The target is ribosome-binding factor A from Rhodovulum: MENIAKAIEEVVRDRFADVRIVRVDVEEGQDHDGDQVFFVRVVFDSEIKDLDAAKLSGITRHLRSRLFDLGDERFPYTRFISQADFEGEAA

The starting binder is a nanobody, numbered straight along the chain: QVQLVESGGGLVQAGGSLRLSCAASGYTSELETMGWFRQAPGKEREGVAAMILNLERTLYADSVKGRFTISRDKGKNTVYLQMDSLKPEDTATYYCAAGRDVDPFTEFKHWGQGTQVTVSS

In silico complex, binder last:
């Protein structure tokens, strides 16, 4: 699990190098079909407009490619949340 | 489960406009992205427009940029596709789709039944 979480974080930070990524949280789980998956939460400290939409549209392919290299076929459902919104949820 | 219901399709002259609506119901709290796809007879289904709901970020196919606009009602699970300057090549069945992933053109899990848009020359 640690190697998988680190690999996911590396893909995210590499693709969004121009964005301050505060943390990348990875949890194992099941989707509504019962398939084993990852839930990935990316917390960033920038304006939402600074997230390049074209980079968002390709992130899952990059994540799946890296996971395949580690022998993992689980789908990485990913969401992005600003640090301000993340702190509000934690309050 | 999630259900998607499209409306607003029809027959329109070239240069005209239509507005499609997609209402999502059921277990919608985990939806991250909603979008529109289209399929013409004999062609593969293609992405048209998508919105990442919590970021309110939008993406468009190059063929529709500047002519189509995706929008939503804040606080509701309804998205719209405003289609302006319609061309005969926009004729297709338009499908609403929704999913839990931020990537708006990955495979979506939830699909509507489709609404026909026909643009006459």
């Amino acid at each position: 699990m640690e190697n998988i979480a680190k690999a996911i974080e590396e893909v995210v930070r590499d693709r969004f190098a121009d964005v301050r990524i505060v943390r990348v949280d990875v949890e194992e789980g099941q989707d509504h079909d019962g398939d084993q998956v990852f839930f990935v939460r990316v917390v960033f400290d920038s304006e939402i407009k600074d997230l390049d939409a074209a980079k968002l549209s390709g992130i899952t392919r990059h994540l799946r490619s890296r996971l395949f290299d580690l022998g993992d076929e689980r789908f990485p459902y990913t969401r992005f949340i600003s640090q301000a919104d993340f702190e509000g949820e934690a309050a | 489960q999630v259900q998607l219901v499209e409306s607003g399709g029809g027959l329109v002259q070239a240069g005209g406009s239509l507005r499609l609506s997609c209402a999502a119901s059921g277990y919608t709290s985990e939806l991250e992205t909603m979008g529109w796809f289209r399929q013409a007879p004999g062609k593969e289904r293609e992405g048209v427009a998508a919105m990442i709901l919590n970021l309110e970020r939008t993406l468009y196919a190059d063929s529709v940029k500047g002519r189509f606009t995706i929008s939503r009602d804040k606080g509701k699970n309804t998205v719209y596709l405003q289609m302006d300057s319609l061309k005969p090549e926009d004729t297709a069945t338009y499908y609403c789709a929704a999913g839990r992933d931020v990537d708006p053109f990955t495979e979506f899990k939830h699909w509507g039944q489709g609404t026909q848009v026909t643009v006459s020359s």

The structures and binding effects described here, though plausible, are computed predictions, and none has been measured.

The first mutant carried a single substitution in CDR3, D103R, and the model rated it less likely to bind than the starting design. In that design, the binder's Asp103 sat against Ser57 and Thr60 on a target helix and hydrogen-bonded to the backbone of Thr60. With arginine there, the model settled on no reliable pose, so the new contacts can't be read. A likely reason is that a long, positively charged side chain can't fill the place of a short, negative one. The starting design stayed the working design.

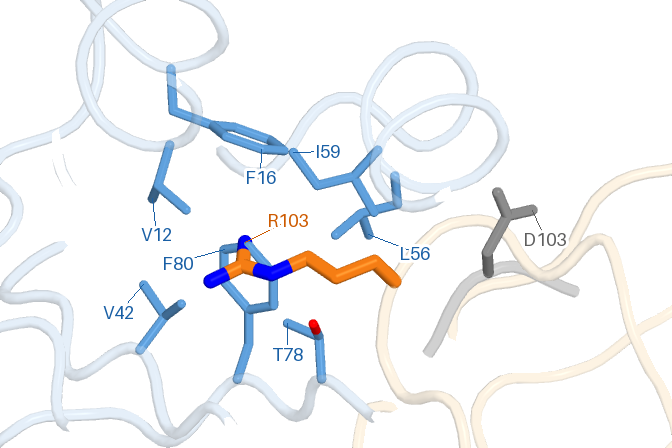
D103R modelled on the earlier design's pose, with the old side chain in gray, the new one in orange and target residues including Leu56, Ile59 and Phe80 in blue. Throughout, dashed lines are the polar contacts of just the one model drawn; only those that persist from model to model count as bonds in the text.

Next came R100K, also in CDR3, and predicted binding was reduced. The binder's Arg100 had rested on two aromatic target residues, Phe39 and Tyr77. Lysine keeps the positive charge, yet the mutant had no dependable pose. Perhaps the flat end of arginine suits aromatic neighbors better than lysine's slimmer tip. The substitution was dropped.

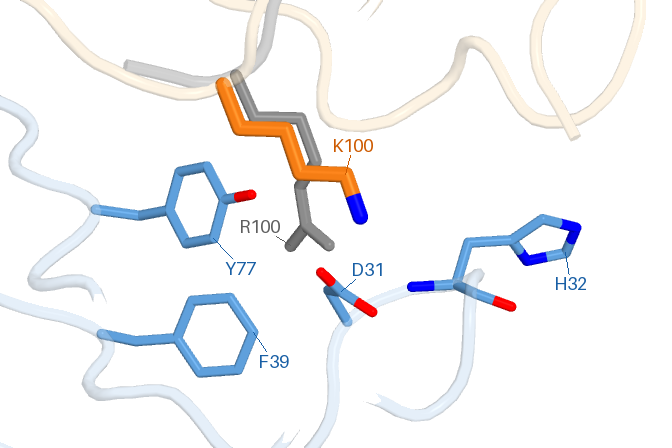
R100K beside the target's Asp31, His32, Phe39 and Tyr77.

The third mutant combined R57W/T58I in CDR2 with R100S in CDR3. Its predicted affinity was much lower. Arg57 had lain against Ile48 of the target and hydrogen-bonded to the backbones of Ile48 and Leu51; Thr58 made only slight contact with Ala53; Arg100 covered Phe39 and Tyr77. The model could not place the mutant confidently. Tryptophan can't replace all of arginine's hydrogen bonds, and serine is too small to cover two aromatic rings, but the three effects can't be separated. The working design was unchanged.

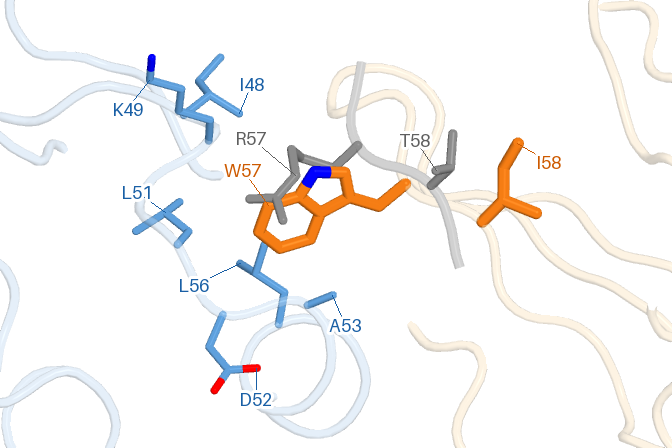
R57W and T58I near the target's Ile48, Leu51, Ala53 and Leu56.

L55Y/D101K/K109E followed, with a strongly negative predicted effect. Leu55, in CDR2, had been buried among the target's Phe44, Ile48, Leu51 and Phe80. Asp101 had hydrogen-bonded to Thr60 and to the backbone of Thr78, and Lys109 had formed salt bridges with Asp31 and Asp33. No trustworthy pose emerged. K109E puts a negative charge near two target aspartates, which should repel it, though the other two substitutions may have done as much harm. None was kept.

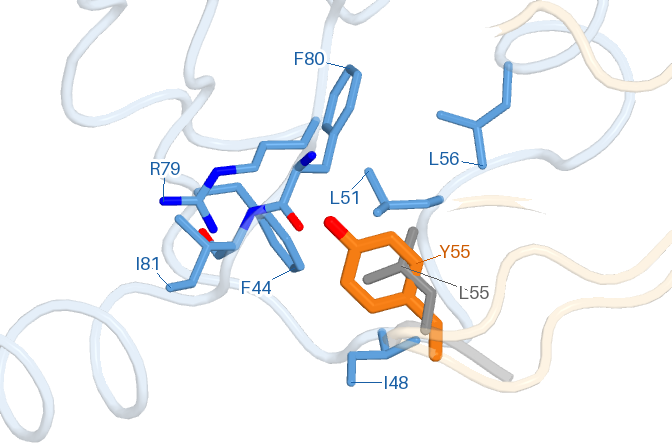
L55Y modelled on the earlier design's pose, near the target's Phe44, Ile48, Leu51 and Phe80.

D101G then tested position 101 alone, and the model considered this mutant far less likely to bind. Glycine has no side chain with which to hydrogen-bond to Thr60 and the Thr78 backbone, or to cover Phe75 and Tyr77. Once again there was no firm pose. The size of the predicted loss suggests that Asp101's side chain mattered a good deal. The aspartate stayed.

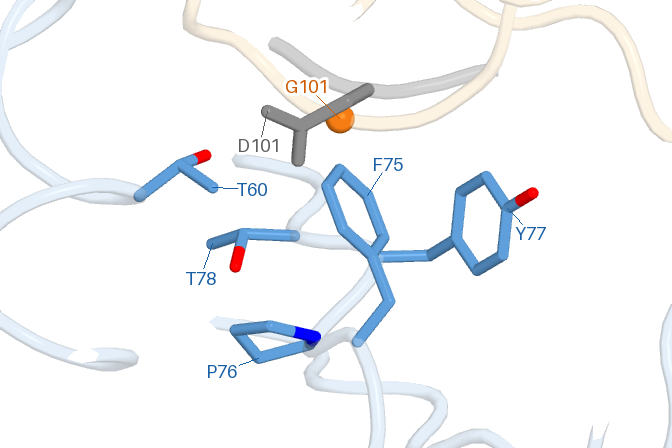
D101G beside the target's Thr60, Phe75, Tyr77 and Thr78.

F108R, near the end of CDR3, was predicted to bind better, and it was carried forward. Phe108 had made no steady contact with the target. Arg108 formed salt bridges with Asp31 and Asp35 and lay against Phe75 and Tyr77. The likely gain is charge pairing: a positive side chain now faced an acidic stretch of the target. Asn54 and Asp103 each lost a hydrogen bond in this model, but the overall prediction still improved.

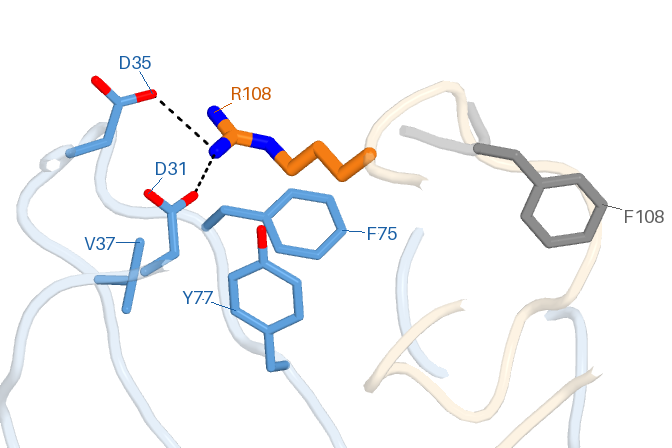
F108R among the target's Asp31, Asp35, Phe75 and Tyr77.

The next mutant, E32W/R100Y/R108V, was less likely to bind, by the model. Trp32, in CDR1, still touched Arg79 but lost glutamate's hydrogen bond to the backbone of Phe80. Tyr100 kept Tyr77 and exchanged Phe39 for His32. Val108 lost both salt bridges and had no steady contact. An uncharged valine can't pair with the target's aspartates, which may explain part of the drop, but the three changes were made together. The working design kept Glu32, Arg100 and Arg108.

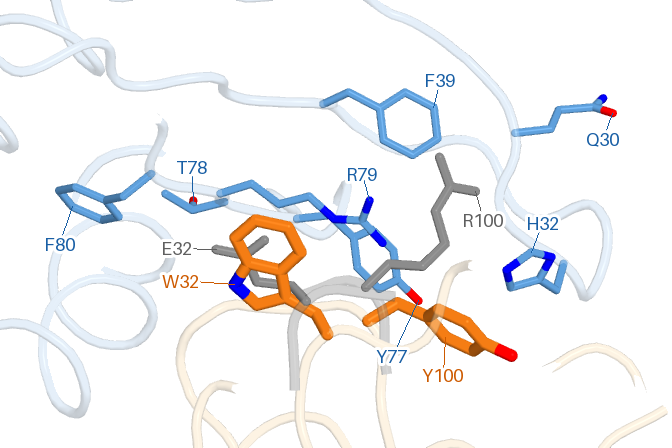
E32W and R100Y near the target's His32, Tyr77, Arg79 and Phe80.

R57K, in CDR2, had a positive predicted effect and joined the working design. Lys57 kept the hydrogen bonds to the backbones of Ile48 and Leu51. It also lay against Leu51 and Ala53 as well as Ile48, where arginine had touched only Ile48. Lysine's slimmer end may simply fit more closely here.

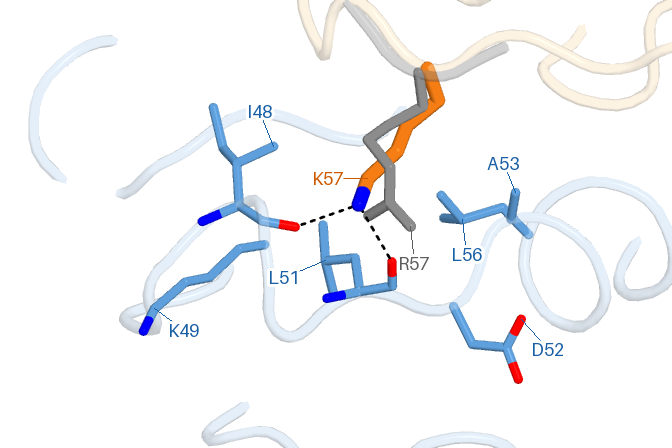
R57K beside the target's Ile48, Leu51 and Ala53.

Three CDR2 substitutions came together in N54I/K57W/L59S, and predicted affinity was lower. Asn54 had hydrogen-bonded to the backbone of Phe80, and isoleucine, which can't, made no steady contact. Trp57 gave up both of lysine's hydrogen bonds and kept only Ala53. Ser59 no longer reached Ala53, which Leu59 had covered. The shared theme is lost polar bonds and lost greasy contact, though the share due to each substitution is unknown. All three were discarded.

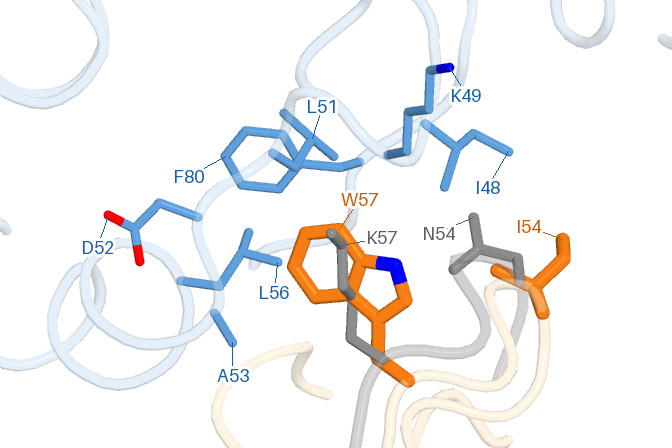
N54I and K57W near the target's Ile48, Leu51, Ala53 and Phe80.

N54W/V102Q/D103S was predicted to bind much worse, and the model placed the binder differently on the target. Trp54 and Gln102 had no steady contacts, whereas Val102 had sat against Leu56, Thr78 and Phe80 and shared a backbone hydrogen bond with Thr78. Ser103 moved from Ser57 to Arg79 and Phe80, with a hydrogen bond to the Phe80 backbone. Polar glutamine is a poor match for valine's greasy surroundings, but the shifted pose prevents any finer accounting. The earlier residues remained.

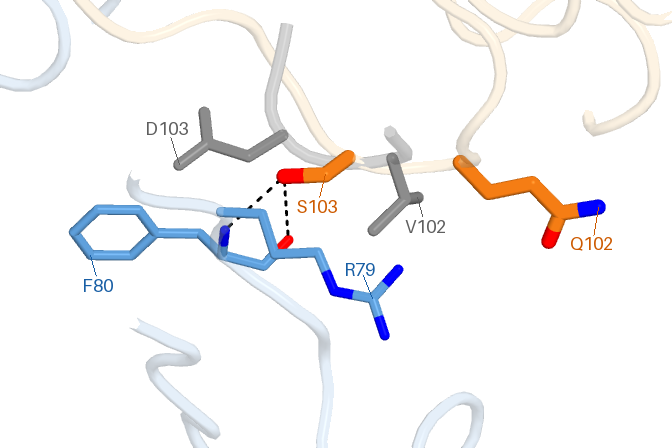
V102Q and D103S with the old binder laid onto the new pose, near the target's Arg79 and Phe80.

R100F/D101N/T106S, all in CDR3, improved predicted binding, and all three were carried forward. Phe100 sat against His32 and Tyr77. Asn101 kept aspartate's hydrogen bonds to Thr60 and the Thr78 backbone, along with its contacts to Phe75 and Tyr77. Ser106 touched Thr60 as well as Phe75. An aromatic ring at 100 suits aromatic neighbors, and asparagine shows that position 101 can hold its bonds without a charge. Which substitution brought the gain is not known.

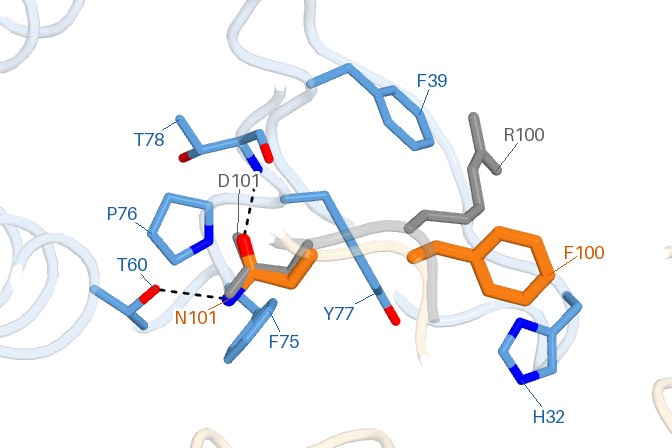
R100F and D101N beside the target's His32, Thr60, Phe75, Tyr77 and Thr78.

E30G/E32L in CDR1, together with E56G in CDR2, made the mutant more likely to bind, by the model, and became part of the working design. This is surprising, since Glu30 and Glu32 had both formed salt bridges with Arg79. Gly30 made no steady contact, Leu32 still lay against Arg79, and position 56 touched nothing before or after. The contacts don't explain the improvement, and the three substitutions were not tested apart.

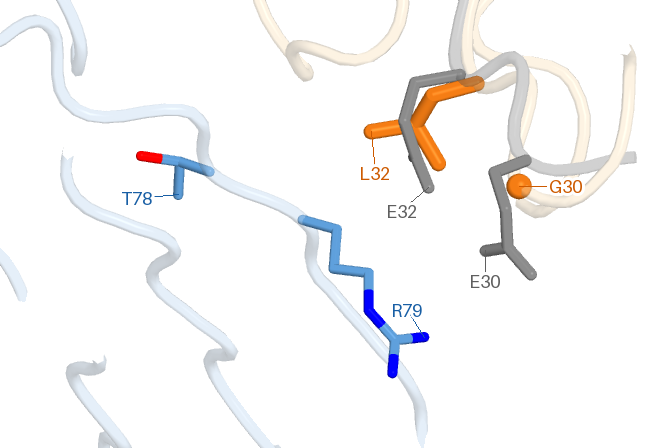
E30G and E32L near the target's Thr78 and Arg79.

N101R changed one CDR3 residue, and predicted affinity was far lower. Asn101 had hydrogen-bonded to Thr60 and the Thr78 backbone while resting on Phe75 and Tyr77. No reliable pose was found for the arginine. Its length is probably too much for a site that had held compact side chains. Asn101 stayed.

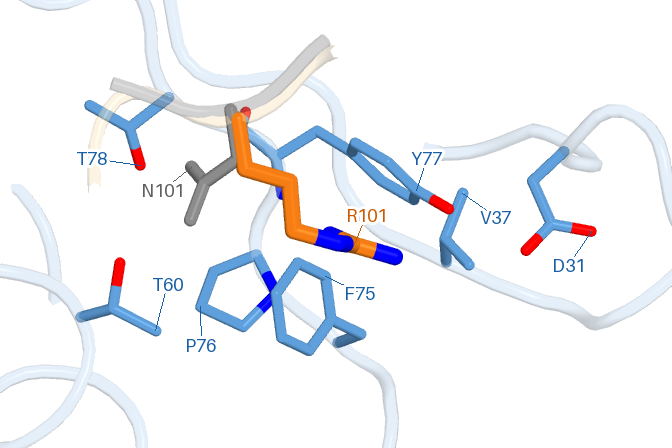
N101R modelled on the earlier design's pose, near the target's Thr60, Phe75, Tyr77 and Thr78.

E107F, in CDR3 as well, had a negative predicted effect. Glu107 had formed a salt bridge with the target's Arg64 and touched Phe75. Phe107 still lay against both, but without a charge it could no longer pair with Arg64, the most likely reason for the decline. The glutamate was retained.

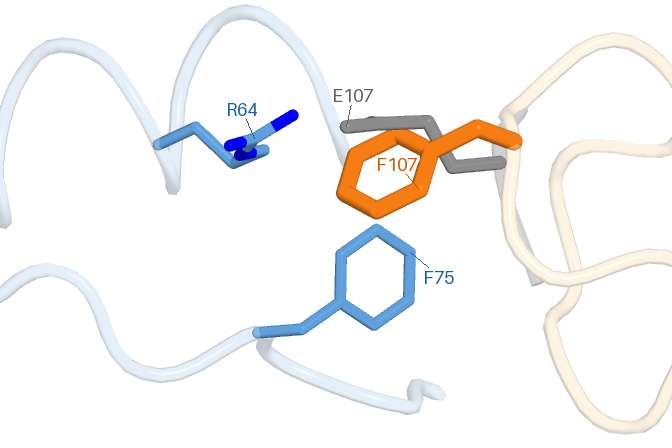
E107F beside the target's Arg64 and Phe75.

With L32E/L59G/R108K, predicted binding was reduced. Glu32 still touched Arg79, and Lys108 kept arginine's salt bridges to Asp31 and Asp35 and its contacts with Phe75 and Tyr77. Gly59 lost leucine's hold on Ala53 and Ser57. That makes the missing leucine a plausible culprit, though not a proven one. The working design did not change.

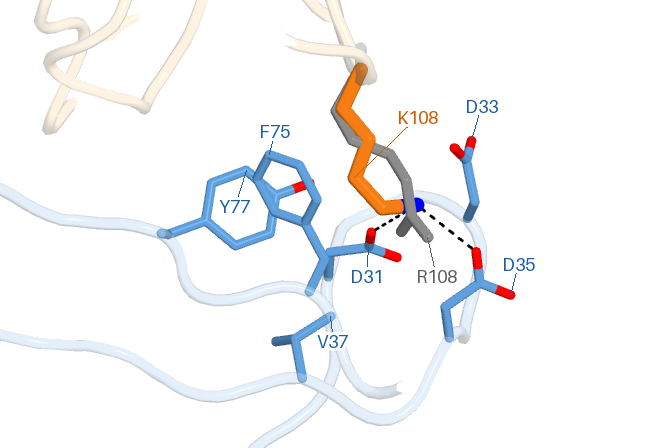
R108K among the target's Asp31, Asp35, Phe75 and Tyr77.

N54S, in CDR2, left predicted binding about the same. Ser54 lost asparagine's hydrogen bond to the Phe80 backbone, while Asp103 gained one to the backbone of Thr60. One bond may have made up for the other. With no clear gain, Asn54 was kept.

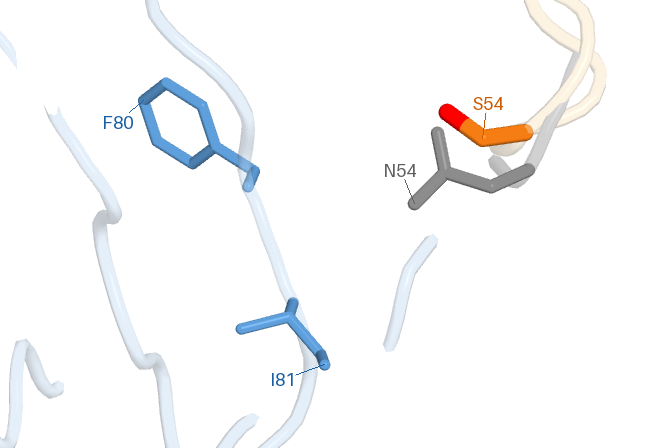
N54S near the target's Phe80 and Ile81.

The best design is therefore the one that took on E30G/E32L/E56G, which also carries R57K, R100F, D101N, T106S and F108R. It is predicted to be far more likely to bind than the starting nanobody: QVQLVESGGGLVQAGGSLRLSCAASGYTSGLLTMGWFRQAPGKEREGVAAMILNLGKTLYADSVKGRFTISRDKGKNTVYLQMDSLKPEDTATYYCAAGFNVDPFSERKHWGQGTQVTVSS

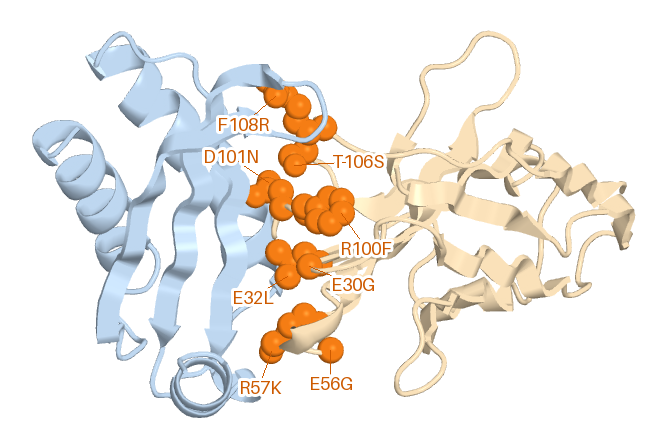
The whole final complex, with the target in pale blue, the binder in pale orange and the side chains that differ from the start as orange spheres.

What the predictions favor on this target is a greasy CDR2 center framed by well-placed polar and charged groups. Leu55, Leu59 and Val102 cover the target's nonpolar patch around Ile48, Ala53 and Leu56. Every mutant that replaced one of them fared worse, but always alongside other changes. Position 57 wants a side chain that reaches the backbones of Ile48 and Leu51, and lysine was favored over arginine.

Position 101 calls for a compact side chain that can hydrogen-bond to Thr60 and Thr78. Aspartate and asparagine both do this, while glycine and arginine were each strongly disfavored when tested alone. Position 108 wants a positive charge facing Asp31 and Asp35; arginine has the clearest support. Position 107 wants a negative charge for Arg64, and at 103 aspartate was favored over arginine.

Some lessons are looser. Phenylalanine at 100 and leucine at 32 arrived in favorable combinations, so their own value is uncertain, and position 54 seems to tolerate serine. The things to avoid are a bulky or missing side chain at 101, the loss of charge at 107, and, with less certainty, polar or tiny replacements for the greasy residues at 59 and 102.